Reading the interface of a minibinder against a BFN domain

The surface this binder covers has two parts: a group of strands with a neighboring helix, and a helical stretch near the C-terminus where hydrophobic side chains sit among acidic ones. The target is a BFN domain-containing protein from Actinomycetota, possibly just one domain of it, and the binder is a 63-residue chain of three helices. All structures and binding effects here come from computation, not experiment.

Target: MVPLELVGVRVEVPANTPMVLLREQEGRHRLLPIYIGSPEASSIHYALEGVEPPRPLTHDLFLAALEALGASVSQIIVTEMKDRTFYAEVHMTSEHGDKIISSRPSDAIALAVRCGAPLFASDELMDAQGQEPPAEPEEDAAEIIDEFKDFLEDLNPEDFA

Starting binder: GKEEAIKEYKREIKEKLDEKYKEGGTLFDYLIMFSNAYLTLKEEFGMVEKAQERFRKFLEKYQ

Co-folded model of the target and the binder:
């Protein structure tokens, strides 16, 4: 199994399609992009920012329910892709034994971010779907950063409700 | 108030970008940070649709 870290949630434009980006922790540092739904992207984003949302999210309730039953998430594994769909497993432990359930990667990742469970991919999946990271930093990276800073400053108070 | 919170967030993101640059971040690292800023300003600070569209056009330059 390949240990992964969650890099973040990215918005693919112009389609405005959210994607989670996972990265191999060691070795080649390959990337695993997984397109997800907007509700799941928001759930992951809130958890990554450490911000309490205005109302409890489903993933918070799920973990509370596990705790109430004396169980916890032990690990998350992105296992395979079939017919362009990624599959994951949620591994759980309790006093009554270990359980494994099938899950969407988006839900599994949202749980892992909240509870600190380690993330993995199967070696086969990483070999098939892992992407080499971009080459060295662009020599004009400072310019790109400055362009973004200028864009941020052009956002006016009226741009926010 | 909200306007001050947005100003503080902008300052924080600019500082994080500078720190990442000093660490030797890749272009990909910066693009993720840009997307995270987009999501935060949209989800937490209520960026209006017209501004969201402008932001997405900025992001498109790097895809």
């Amino acid at each position: 199994m390949v240990p992964l870290e969650l890099v973040g949630v990215r918005v693919e434009v112009p389609a405005n399609t959210p994607m989670v980006l996972l990265r191999e922790q060691e070795g080649r540092h390959r990337l695993l992009p997984i397109y997800i739904g907007s509700p799941e992207a928001s759930s992951i984003h809130y958890a990554l920012e450490g911000v309490e949302p205005p109302r409890p999210l489903t993933h918070d309730l799920f973990l509370a329910a596990l705790e109430a039953l004396g169980a916890s998430v032990s690990q998350i594994i992105v296992t395979e892709m079939k017919d362009r769909t990624f599959y994951a497993e949620v591994h759980m432990t309790s006093e009554h034994g270990d359980k494994i359930i099938s899950s969407r990667p988006s839900d599994a990742i949202a749980l892992a971010v909240r509870c600190g469970a380690p993330l993995f991919a199967s070696d086969e999946l990483m070999d098939a779907q892992g992407q080499e990271p971009p080459a060295e930093p662009e020599e004009d990276a400072a310019e790109i950063i400055d362009e973004f800073k200028d864009f941020l400053e052009d956002l006016n108070p009226e741009d926010f409700a | 108030g909200k306007e001050e919170a947005i100003k503080e967030y902008k300052r924080e993101i600019k500082e994080k970008l500078d720190e990442k640059y000093k660490e030797g971040g890749t272009l990909f690292d910066y693009l993720i940070m840009f997307s995270n800023a987009y999501l935060t300003l949209k989800e937490e600070f209520g960026m209006v649709e017209k501004a969201q569209e402008r932001f997405r056009k900025f992001l498109e330059k790097y895809q």

Every substitution is made in the binder and judged against the baseline, the best design so far.

Q: What does L27E do to the starting binder?

A: It is predicted to leave binding about the same, so the baseline stays. L27, in helix 2, rests against target I144. Glutamate keeps that contact and adds target P137, suggesting that the position does not need a fully hydrophobic side chain.

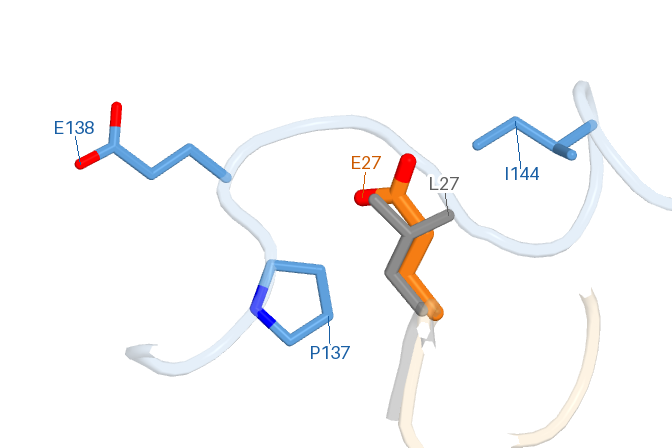
L27E near target P137, E138 and I144, with the old side chain gray, the new one orange and target residues blue. Throughout, dashed lines are the polar contacts of just the one model drawn; a bond that most other predictions lack is treated as absent in the text.

Q: How does Y62R, in helix 3, fare?

A: The change is computed to be neutral and is not kept. Tyrosine lies against target I144 and hydrogen-bonds to target E147. Arginine gives up the packing and forms a salt bridge with E147, while binder K61 loses its own bridge to that residue. One ion pair may simply replace another.

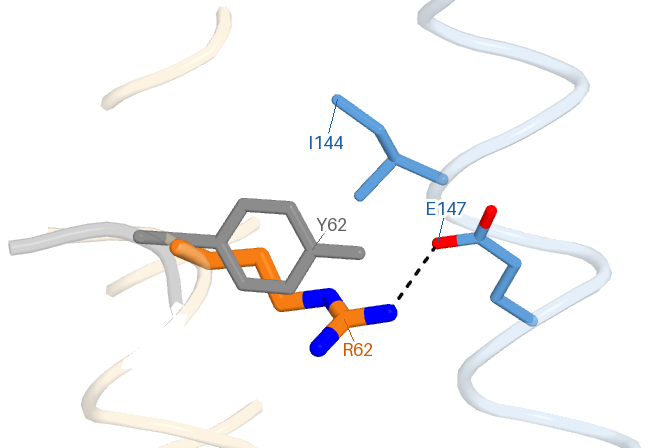
Y62R beside target I144 and E147.

Q: What happens with K10A/L27K?

A: The pair is predicted to boost binding and becomes the baseline. In helix 1, alanine still touches target L152 but loses the lysine's hydrogen bonds to the backbone of target L152 and L155. K27 leaves target I144 and only grazes target E138, while nearby binder G25 gains a backbone hydrogen bond to E138 and binder T26 meets target P134. A better-seated loop might help, but neither substitution can be credited alone.

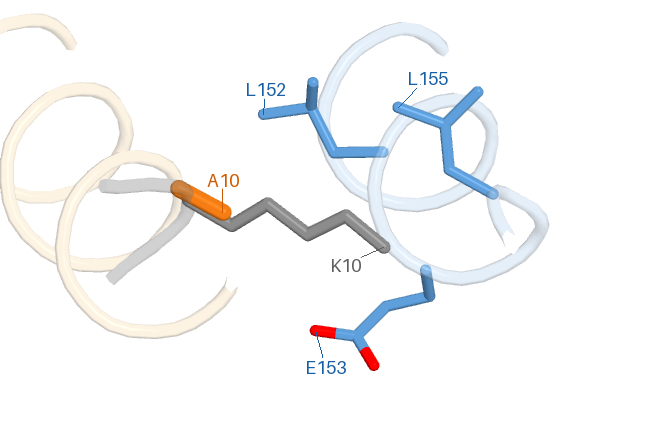
K10A with target L152, E153 and L155.

Q: What is the effect of I32V/E43Y, both in helix 2?

A: Predicted binding hardly moves, and the baseline stands. I32 touches target V7, G8, R10 and L21, whereas the shorter valine reaches only V7. Tyrosine trades the glutamate's hydrogen bond to target S42 for contacts with target S42 and Y46. The losses and gains may cancel.

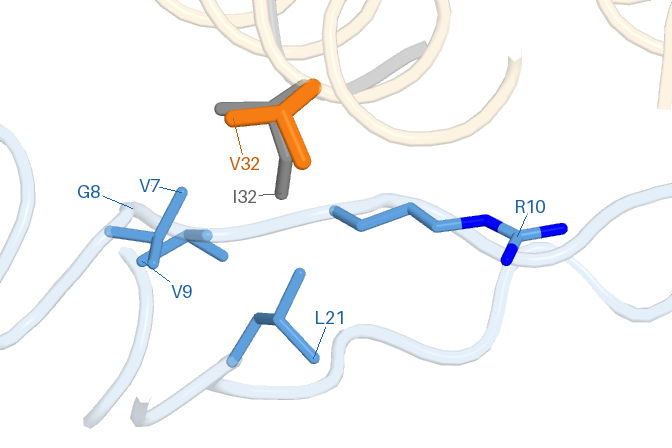
I32V by target V7, G8, R10 and L21.

Q: How does G25K/A51M compare?

A: It is computed to be unfavorable and is dropped. Lysine in the first loop loses the backbone hydrogen bond to target E138 and brings a positive charge near target R23. In helix 3, methionine extends the alanine's contact with target D159 to target F151 and L155, but binder R54 loses its salt bridge to D159. Either electrostatic cost could outweigh the added packing.

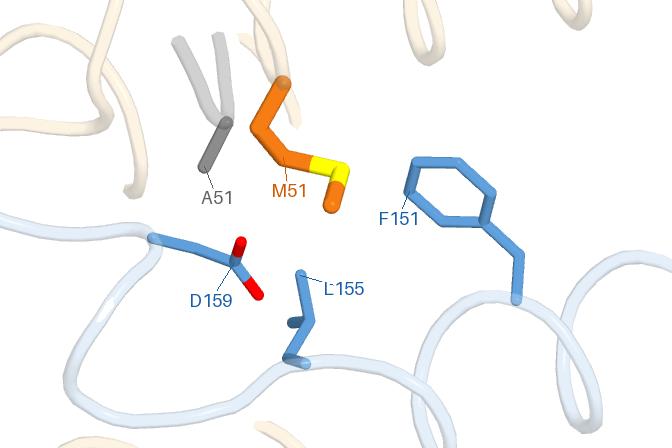
A51M among target F151, L155 and D159.

Q: What about V48I, in the loop before helix 3?

A: No real change in binding is predicted, so valine stays. Both residues make a backbone hydrogen bond to target D159 and nestle against target D159, F160 and A161. The extra carbon finds no new partner.

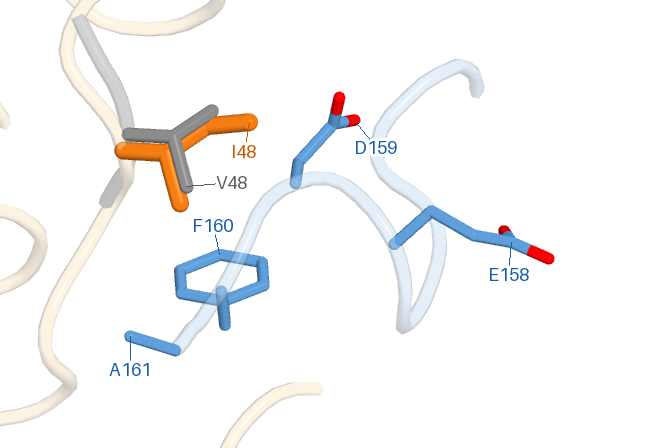
V48I alongside target D159, F160 and A161.

Q: What follows from I32S/N36D?

A: These helix 2 substitutions are predicted to diminish binding and are set aside. Serine contacts target V7 and hydrogen-bonds to its backbone, but gives up target G8, R10 and L21. N36 only brushes the target, and aspartate there puts a negative charge near target E49. Repulsion is a plausible cause, though lost packing may contribute.

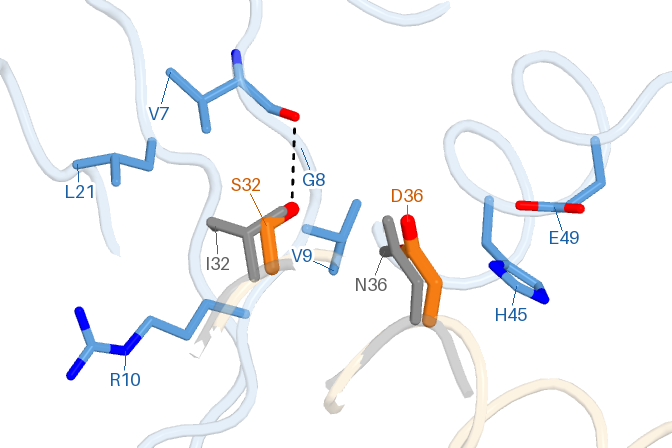
I32S/N36D with target V7, R10, L21, H45 and E49.

Q: How does the binder respond to F34L/Y62H?

A: The computed effect is negligible, and the baseline is unchanged. In helix 2, leucine retains the phenylalanine's contact with target F148 but not with target I144. Histidine, like tyrosine, touches I144 and hydrogen-bonds to target E147. Each smaller residue seems to preserve the essential chemistry.

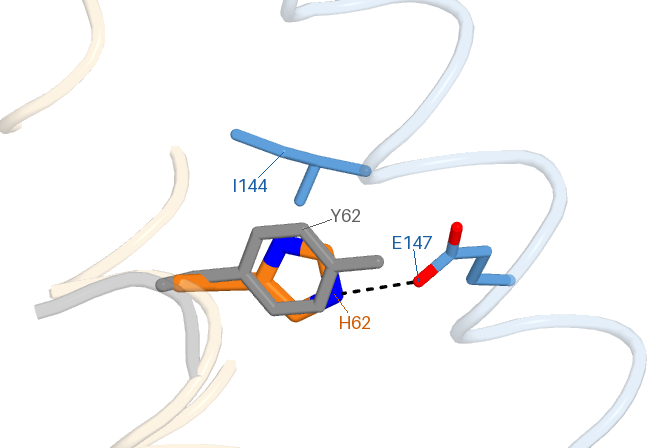
Y62H next to target I144 and E147.

Q: What does T26E do in the first loop?

A: It is computed to be unfavorable, so threonine remains. T26 sits against target P134, while glutamate finds no lasting partner, and the bond from binder G25 to target E138 disappears. A negative charge may be unwelcome near target E136 and E138.

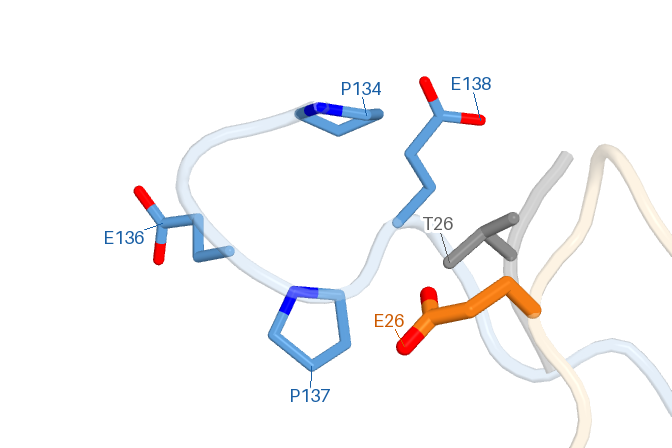
T26E near target P134, E136 and E138.

Q: And R56M, in helix 3?

A: Binding is predicted to hold steady, and arginine is retained. R56 lies against target V13 and N16 without forming a salt bridge. Methionine keeps both contacts and adds target V11, so the charge appears dispensable.

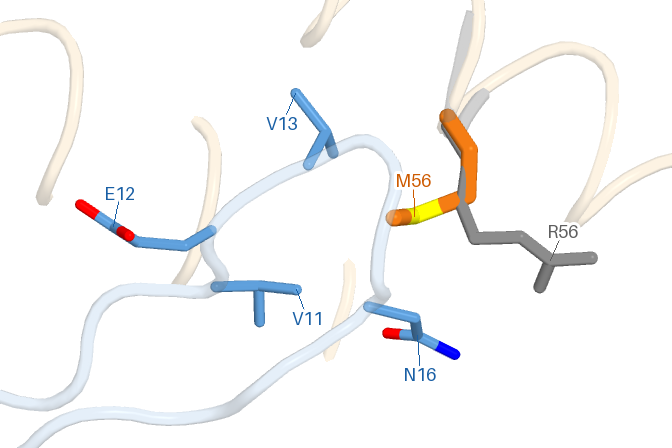
R56M with target V11, V13 and N16.

Q: What comes of L41R/R56T?

A: This design is predicted to diminish binding sharply and is discarded. In the baseline, L41 in helix 2 meets target F160, and R56 meets target V13 and N16. The new complex cannot be modelled reliably, so its contacts offer no explanation. Putting a charge in a hydrophobic contact could be costly, but so could shortening residue 56.

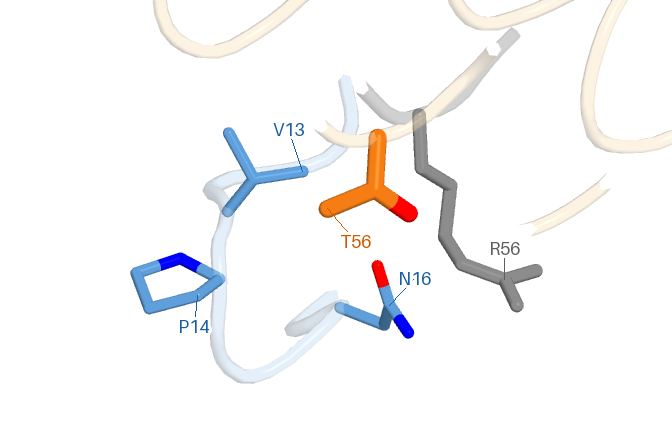
R56T in the region of target V13, P14 and N16.

Q: How does F28L/L31V fare at the start of helix 2?

A: It is computed to be roughly neutral and is not adopted. Binder F28 touches target L31 and P134, and leucine shifts to target L21 and L31. Valine at binder position 31 keeps the contact with target R10. These hydrophobic swaps seem to rearrange the packing without improving it.

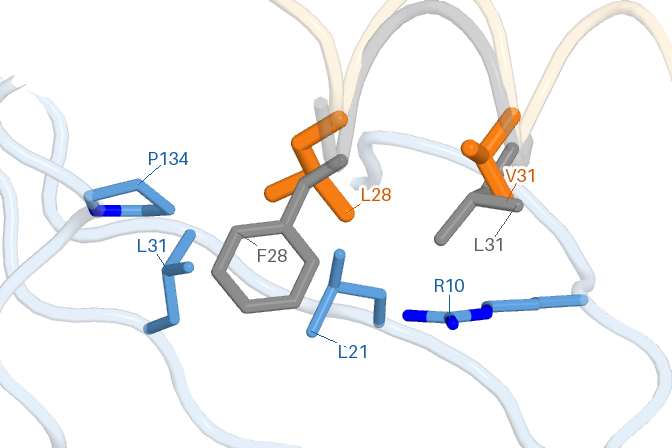
F28L/L31V with target R10, L21, L31 and P134.

Q: What does F28V do alone?

A: It is predicted to boost binding greatly and becomes the baseline. Valine keeps target P134 and loses target L31, so the contacts do not explain the gain. Perhaps a compact side chain fits here more easily than phenylalanine or leucine, although leucine was only tried with a second substitution.

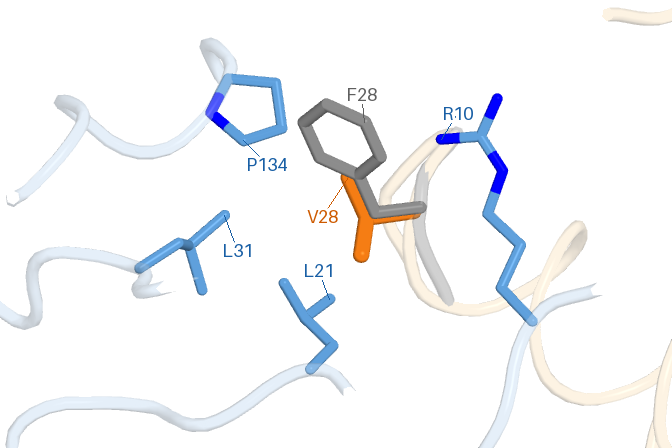
F28V near target L21, L31 and P134.

Q: What is the result of S35P/L59Y?

A: The pair is computed to be strongly unfavorable, and the baseline stays. S35 touches target R10 and V11 and hydrogen-bonds to the V11 backbone, whereas proline barely reaches them. In helix 3, tyrosine moves the leucine's contact from target V13 to P14. Proline lacks both a hydroxyl and a backbone NH and may distort helix 2, but its effect is not isolated.

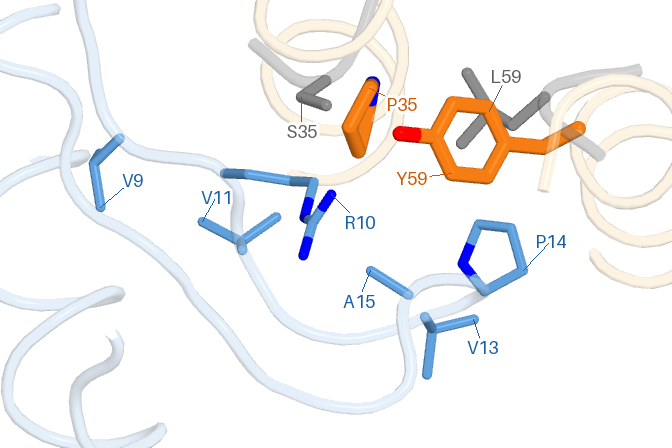
S35P/L59Y with target R10, V11, V13 and P14.

Q: How does F34N compare?

A: A large loss of binding is predicted, so phenylalanine stays. Asparagine still touches target F148 but loses target I144. Leucine lost that same contact in a neutral design, so the likelier problem is a polar amide against a hydrophobic surface.

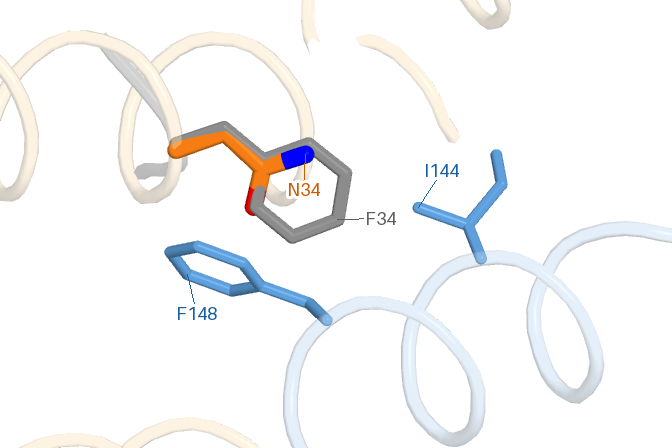
F34N facing target I144 and F148.

Q: What happens with I32T/V48I?

A: Together they are computed to be favorable, giving a new baseline. Threonine keeps target G8 and R10 and exchanges target L21 for V7, while I48 repeats the valine's contacts. V48I was neutral on an earlier baseline, which points tentatively to T32. Unlike serine, threonine has a methyl for packing, and unlike valine, it has a hydroxyl that may suit these strands.

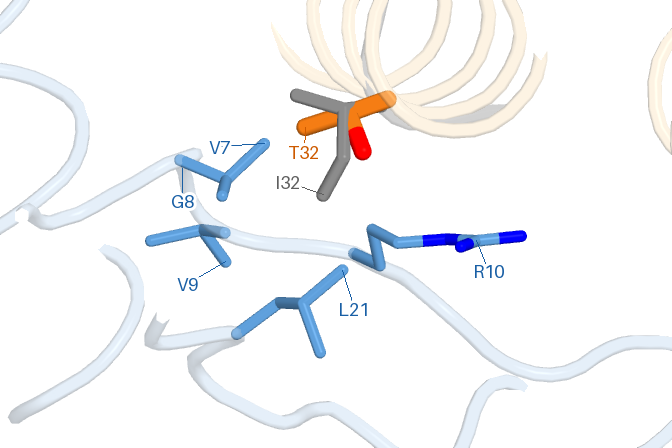
I32T against target V7, G8, R10 and L21.

Q: What does Y21P/Y30N do?

A: It is predicted to diminish binding severely and is not kept. Y21, in helix 1, covers target A141, A142 and I145, while proline makes no stable contact. Y30, in helix 2, covers target A141 and I145, while asparagine reaches only I145. Removing both rings probably uncovers this hydrophobic patch, and proline may also disturb its helix.

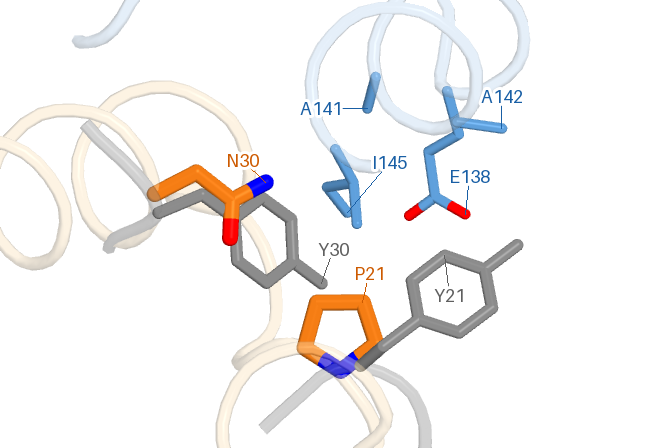
Y21P/Y30N with target A141, A142 and I145.

The best design carries K10A/L27K/F28V/I32T/V48I. It is predicted to bind far better than the starting binder, and its interface is modelled with confidence.

Final binder: GKEEAIKEYAREIKEKLDEKYKEGGTKVDYLTMFSNAYLTLKEEFGMIEKAQERFRKFLEKYQ

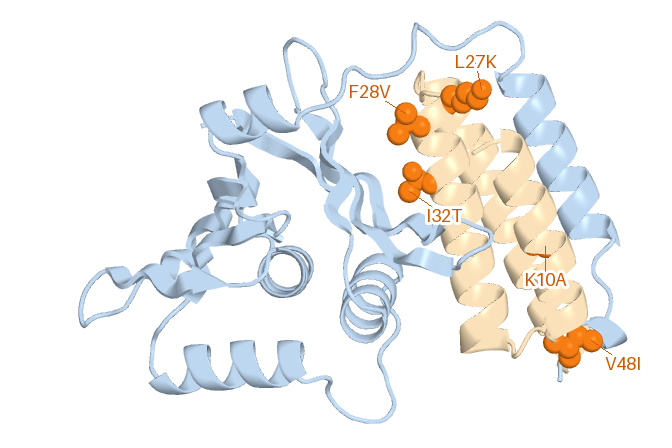
The whole final complex, with the target pale blue, the binder pale orange and side chains that differ from the start as orange spheres.

The predictions favor a hydrophobic cover for the target's C-terminal stretch: binder Y21 and Y30 over target A141 and I145, a nonpolar residue such as phenylalanine or leucine at binder position 34 against target F148, and binder L41 against target F160. Around these, the modelled salt bridges run from binder K14, D18, R54 and K61 to target E153, K149, D159 and E147, respectively.

Toward the strands, the predictions favor compact side chains: valine at binder position 28, probably threonine at 32, and serine at 35 to bond with the backbone of target V11. Binder positions 27, 48 and 62 accept some variety, and 56 accepts methionine. Asparagine at 34 and glutamate at 26 are disfavored. Paired substitutions also suggest avoiding helix prolines, a charge at binder position 41, and like charges near target R23 or E49.